# Designing a minibinder for a DUF771 protein

The target is a DUF771 domain-containing protein from Liquorilactobacillus.

Target sequence: MPALINEGVVSEIVKEEAREQLKKYLAELRVWWDIKTFADRCCCGKGRDWIVKNILDPYRSEIDVKNGGWCRYQYGGRSSYQFLAKEACVWIEKHAHEIDWDS

Starting minibinder: SKEEEEFKKRIREKTIRLANKKLQKMRKKLIKEQGEELDKAGGELTDETEEKIEEKYEKFTEEFEKVLDELIKMVKKELKEEQ

This is the structural model for those sequences.
């Protein structure tokens, strides 16, 4: 341990960095994408109708936010589909082998 | 000094890794709890339901603050093991 770095300094650096990671994590966790962004980032640029048919409809029971998922479906004239950015991409990566990308 | 900055960099790198590991576990819990709130409300995103969901983010922050002392101990342990 360098002479000018004691345990108090280590503790301060850990707290500062950990809180910075928390702030970044919360900002990322609250990022919502529209369907175009979701398509470009997670679905290889597939169109809206393809995404609805092949992902949103068949997996709704799992991915709807009301069931603990990452997709906010349209409710009573609210805006279009919304996607929780990080969770959506993680889910797509995990399920990519099950999805028929050629359909 | 250069040695001091390299040591601080090692502290930050370990903290980033360990903090994100904790945050990942807490995320799984947060998502499940938000889903349960939506289920109780029948899937409606009313103002009341949105407030309850926002309260989960506040609790997430509070829970992470409670583990900061644990993170400090883990980083110090890893630094000692590298000597």
């Amino acid at each position: 341990m360098p002479a000018l770095i004691n345990e108090g300094v280590v503790s301060e650096i850990v707290k500062e960095e950990a809180r910075e990671q928390l702030k970044k994590y919360l900002a990322e966790l609250r990022v919502w994408w529209d369907i175009k962004t979701f398509a470009d980032r997670c679905c290889c640029g597939k169109g809206r109708d393809w995404i609805v048919k092949n992902i949103l409809d068949p997996y709704r029971s799992e991915i709807d936010v009301k069931n603990g998922g990452w997709c906010r479906y349209q409710y009573g004239g609210r805006s279009s589909y919304q996607f929780l950015a990080k969770e959506a991409c993680v889910w797509i990566e995990k399920h990519a082998h099950e999805i028929d990308w050629d359909s | 000094s250069k040695e001091e900055e390299e040591f601080k960099k090692r502290i930050r790198e370990k903290t980033i890794r360990l903090a994100n590991k904790k945050l990942q576990k807490m995320r799984k819990k947060l998502i499940k709890e938000q889903g349960e709130e939506l289920d109780k409300a029948g899937g409606e995103l009313t103002d009341e339901t949105e407030e309850k969901i926002e309260e989960k983010y506040e609790k997430f922050t509070e829970e992470f603050e409670k583990v900061l002392d644990e993170l400090i101990k883990m980083v110090k342990k890893e630094l000692k093991e590298e000597q």

Every structure and binding outcome here is computed, and none is measured.

## Along the binder's two helices

How would you describe the impact of Leu23Met on binding?

Result: Negative, most likely. In the binder's first helix, Leu23 packs against the target's Gln21, Leu22 and Tyr25. Methionine keeps the latter pair, but the binder shifts and loses contact with the target's Ile13. Branched leucine may seat the helix better than flexible methionine. The starting sequence remains the working design.

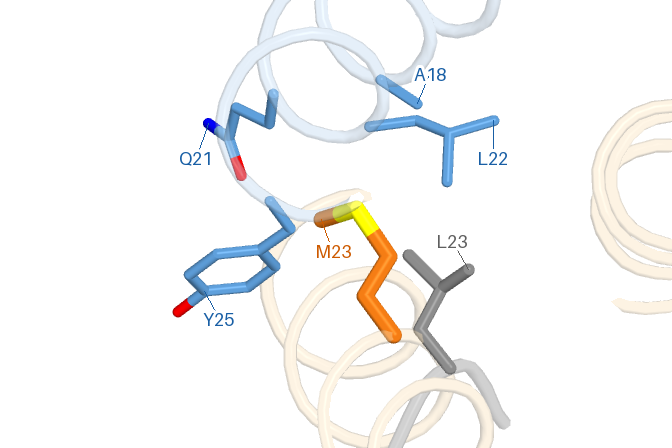
Leu23Met near the target's Gln21, Leu22 and Tyr25, with the old side chain gray, the new one orange and the target's residues blue. Throughout, dashed lines are the polar contacts of just the one model drawn; the text goes by what most predictions agree on, which may be fewer bonds.

Does Arg12Tyr favour binding or disfavour it?

Result: The prediction disfavours it. Arg12, in the first helix, lies against the target's Glu17. Tyrosine also reaches the target's Val14, but the binder moves and its Ile11 leaves the target's Val10 and Ile13. A rigid, neutral ring may suit this acidic neighbour less than arginine does.

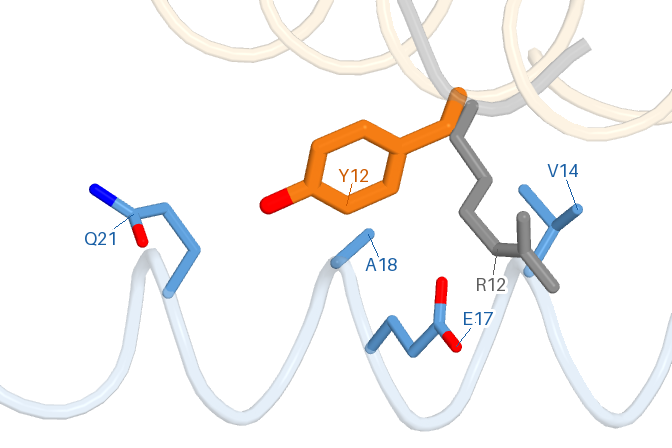
Arg12Tyr beside the target's Val14 and Glu17.

How does predicted affinity respond to Lys76Tyr?

Result: It holds steady. Lys76, in the second helix, forms a salt bridge with the target's Glu7 and a hydrogen bond with its Ser11. Tyrosine instead hydrogen-bonds to Glu7 and packs against the target's Ile5, so the charge seems dispensable. Changes that merely tie are not kept.

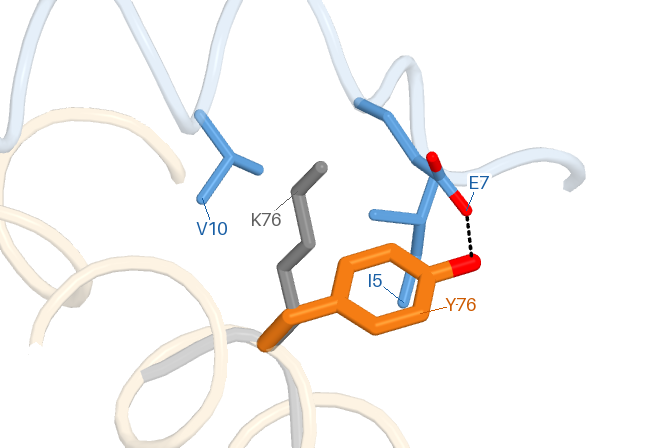
Lys76Tyr with the target's Ile5, Glu7 and Val10.

What impact does Asp69Arg/Leu79Glu have on binding?

Result: Strongly negative, most likely. Both sit in the second helix, where Asp69 has no lasting target contact and Leu79 only grazes the target's Val10. The variant yields no reliable bound structure. Charge beside a nonpolar valine could hurt, as could arginine near the target's Lys15, but this step cannot separate them.

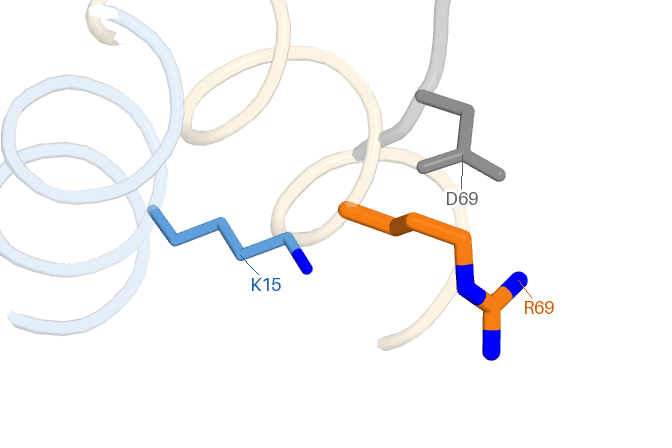
Asp69Arg near the target's Lys15.

Is Ile72Ser favourable or unfavourable for binding?

Result: Neither, the prediction suggests. Ile72, in the second helix, covers the target's Ser11, Val14 and Lys15, whereas little serine touches only Ser11. The binder's Leu68 and Asp69 now engage Lys15, through packing and a salt bridge respectively, which may compensate.

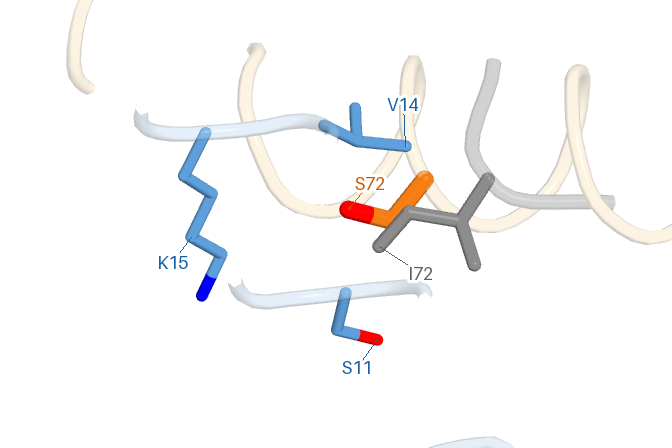
Ile72Ser facing the target's Ser11, Val14 and Lys15.

What happens to predicted affinity with Leu23Met/Lys32Arg?

Result: It falls sharply. Met23 trades the target's Gln21 for Leu26, and the binder again loses the target's Ile13. Position 32, further along the first helix, has no stable contact before or after, so the contacts do not explain why the pair fares worse than Leu23Met alone.

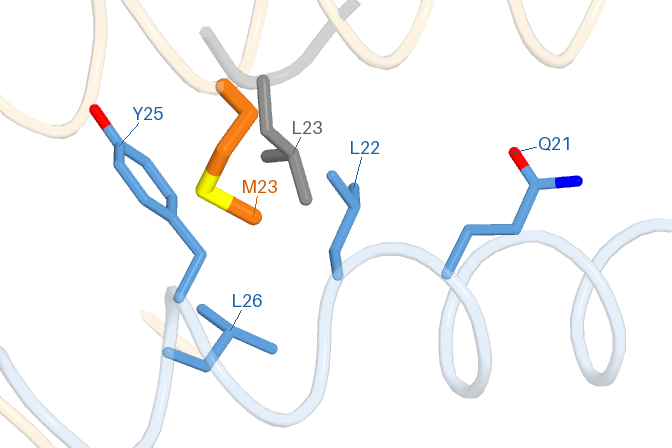
Leu23Met among the target's Gln21, Leu22, Tyr25 and Leu26.

How would you describe the impact of Glu4Arg on binding?

Result: Negligible, most likely. At the start of the first helix, Glu4 touches the target's Leu4 and Ile5, and arginine retains only Ile5. Neither forms a salt bridge with the target, which may be why reversing the charge matters little.

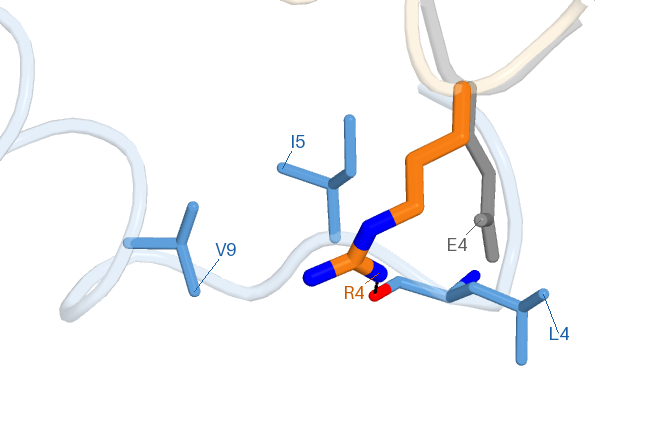
Glu4Arg near the target's Leu4, Ile5 and Val9.

## The binder's turn and the helix faces leading to it

Does Leu38Ile/Tyr57Phe favour binding or disfavour it?

Result: It is predicted to disfavour it. Late in the first helix, Leu38 only brushes the target's Val65, while isoleucine meets its Trp32 and Gln82. In the second helix, Phe57 keeps tyrosine's packing on the target's Leu29 and Arg30 and adds Leu26. Yet the binder loses the target's Ile13. Neither change can be blamed individually, and both are dropped.

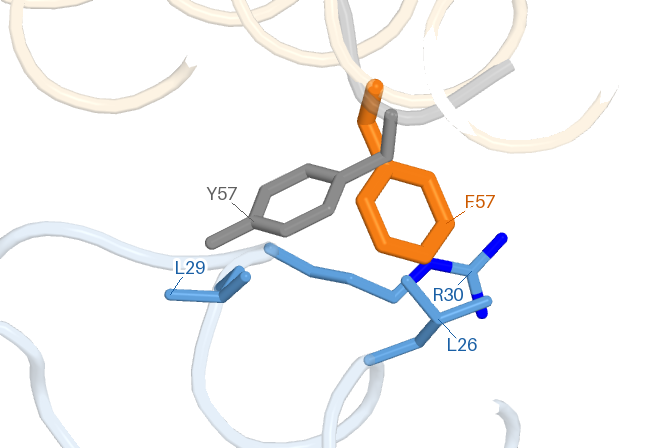
Tyr57Phe against the target's Leu26, Leu29 and Arg30.

How does predicted affinity respond to Leu23Arg/Val75Trp?

Result: It stays about level. Arg23 gives up the target's Gln21 but still lies against Leu22 and Tyr25, presumably using its hydrocarbon stem. In the second helix, the larger Trp75 extends valine's contact from the target's Val14 to Val10. A gain could be masking a loss.

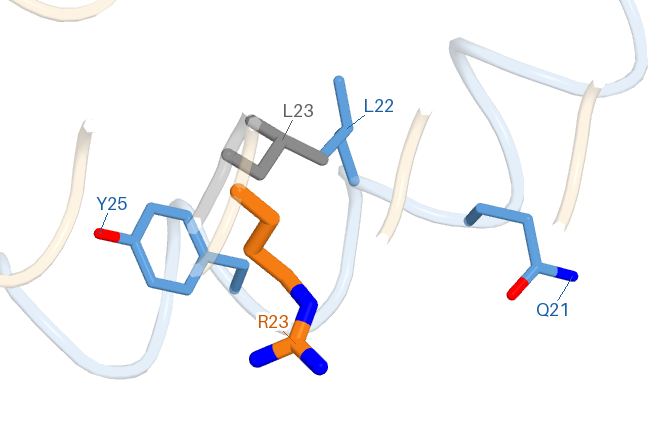
Leu23Arg beside the target's Gln21, Leu22 and Tyr25.

What impact does Leu45Ile have on binding?

Result: Probably next to none, by prediction. In the loop between the binder's helices, either side chain merely skims the target's Arg72, so moving the branch point likely alters little.

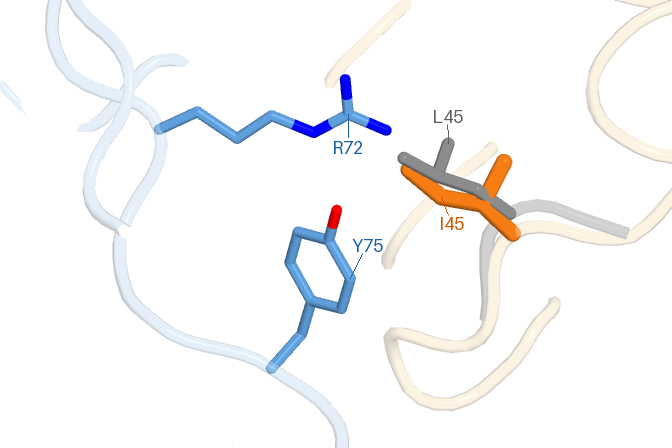
Leu45Ile near the target's Arg72 and Tyr75.

Is Ile31Val/Lys76Ile favourable or unfavourable for binding?

Result: Strongly favourable in the prediction, and the pair enters the working design. In the first helix, Ile31 rests on the target's Glu87, whereas the shorter valine settles against its Trp32, Val65 and Gly68. The binder's Arg27 gains hydrogen bonds to the backbone of the target's Gly68 and Gly69. Ile76 gives up lysine's polar bonds but still packs on the target's Glu7 and Val10. A closer fit at both sites is plausible, though neither change is tested alone.

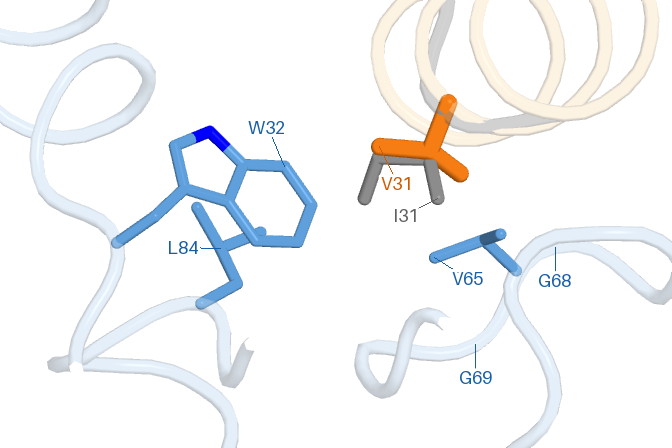
Ile31Val with the target's Trp32, Val65 and Gly68.

What happens to predicted affinity with Arg12Trp?

Result: It falls steeply. Arginine lies against the target's Glu17, but with tryptophan no dependable complex emerges. Together with Arg12Tyr, this suggests that the site prefers a flexible, positive side chain to a bulky ring.

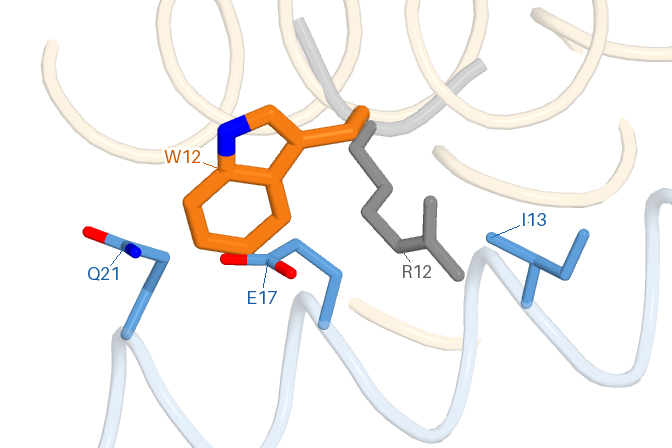
Arg12Trp near the target's Ile13, Glu17 and Gln21.

## The edges of the interface

How would you describe the impact of Lys32Trp/Gln83Phe on binding?

Result: Very negative, most likely. Lys32 now touches the target's Lys66, as does tryptophan, but the binder's neighbouring Val31 loses the target's Trp32 and Gly68. At the binder's tail, phenylalanine exchanges glutamine's contacts with the target's Ala3 and Ile5 for Met1 and Pro2. Either ring might disturb the fit.

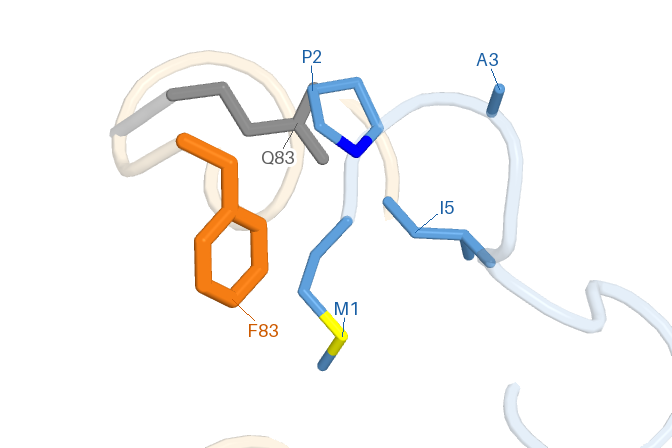
Gln83Phe by the target's Met1, Pro2, Ala3 and Ile5.

Does Leu45His/Tyr57Ala favour binding or disfavour it?

Result: The prediction heavily disfavours it. Leu45 scarcely reaches the target's Gln82, while histidine hydrogen-bonds to it and to the backbone of the target's Trp32. Alanine, however, forfeits Tyr57's packing on the target's Leu29 and Arg30 and its hydrogen bonds to the Leu29 backbone and Trp32. Losing that anchor seems the likelier cause, though it is not isolated.

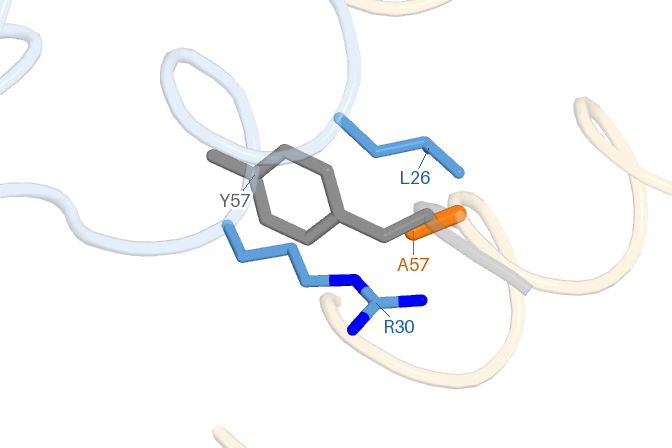
Tyr57Ala near the target's Leu26 and Arg30.

How does predicted affinity respond to Leu38Ile by itself?

Result: It rises, and the change joins the working design. Both side chains pack against the target's Arg72 and Tyr75, so the contacts offer no explanation. The earlier loss with Leu38Ile may reflect the accompanying Tyr57Phe, or the different surroundings of position 38 in that design.

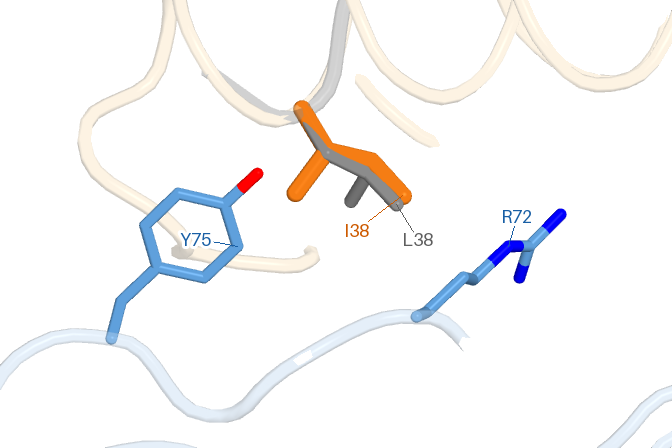
Leu38Ile against the target's Arg72 and Tyr75.

What impact does Ile16Asn/Lys32His have on binding?

Result: A large negative one, most likely. In the first helix, Ile16 spans the target's Glu17 and Gln21, while polar asparagine holds only Gln21. Lys32 runs along the target's Lys66, Asn67 and Gly68, a loop that the shorter histidine hardly reaches. Val31 of the binder again loses the target's Trp32 and Gly68. Both changes thin the packing, so either could be responsible.

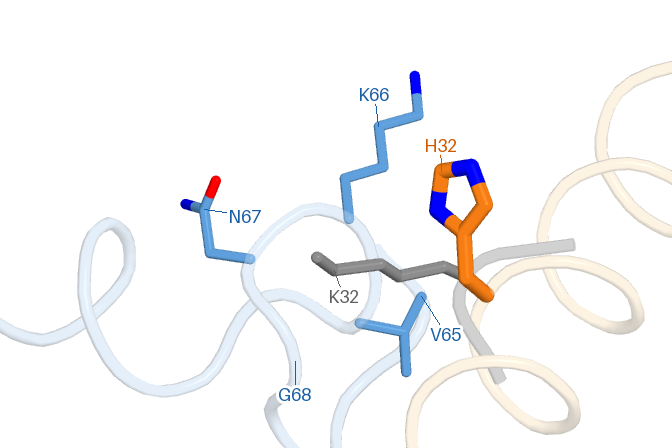
Lys32His beside the target's Val65, Lys66, Asn67 and Gly68.

Is Gln24Val/Gly42Phe favourable or unfavourable for binding?

Result: Markedly unfavourable in the prediction. Position 24, in the first helix, touches the target's Tyr25 either way. Gly42, in the binder's loop, grazes the target's Tyr75, and phenylalanine finds no lasting partner. The binder's Arg27 loses its hydrogen bonds to the target's Gly68 and Gly69. Valine may weaken the helix, or the turn may need glycine's flexibility.

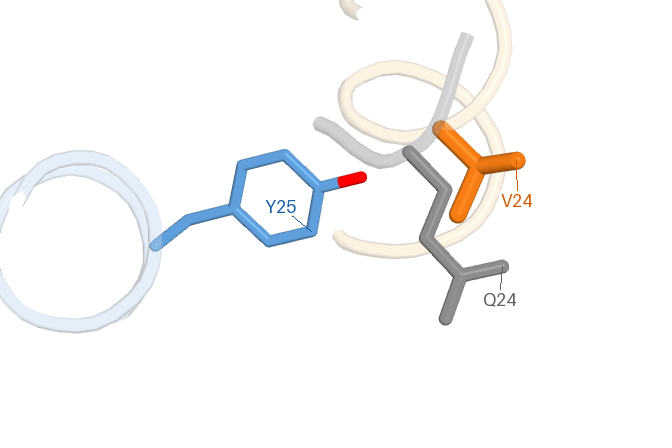
Gln24Val next to the target's Tyr25.

## The interface as a whole

The best design carries Ile31Val/Leu38Ile/Lys76Ile and is predicted to bind far better than the starting sequence, with a confidently modelled interface.

Final sequence: SKEEEEFKKRIREKTIRLANKKLQKMRKKLVKEQGEEIDKAGGELTDETEEKIEEKYEKFTEEFEKVLDELIKMVIKELKEEQ

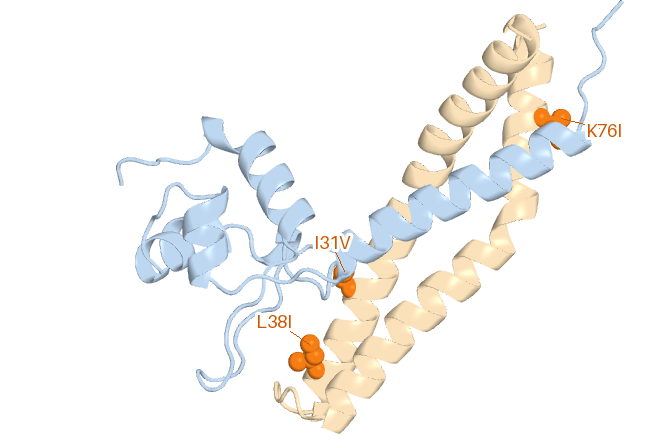
The final complex, with the target pale blue, the binder pale orange and the side chains that differ from the start as orange spheres.

The predictions favour a continuous, largely nonpolar face along the target's N-terminal helical stretch. The binder's Phe7, Ile11, Val75, Ile76 and Leu79 surround the target's Val10, while its Leu23, Phe60 and Phe64 cover Leu22. Many of these are never varied, so their roles are read from the structure.

Toward the target's loops, the predictions favour compact branched side chains at binder positions 31 and 38, along with Arg27, which bonds to the target's glycine backbone and Glu87. Tyr57 supplies both packing and hydrogen bonds around the target's Leu29 and Trp32. Flexible, positive Arg12 and Lys32 appear worth keeping, while positions 4 and 72 seem tolerant in the starting design.

The predictions argue against aromatic rings at binder position 12 and methionine at 23. With less certainty, because these changes come in pairs, they also discourage replacing Lys32 or Tyr57, and the combinations Asp69Arg/Leu79Glu and Gln24Val/Gly42Phe.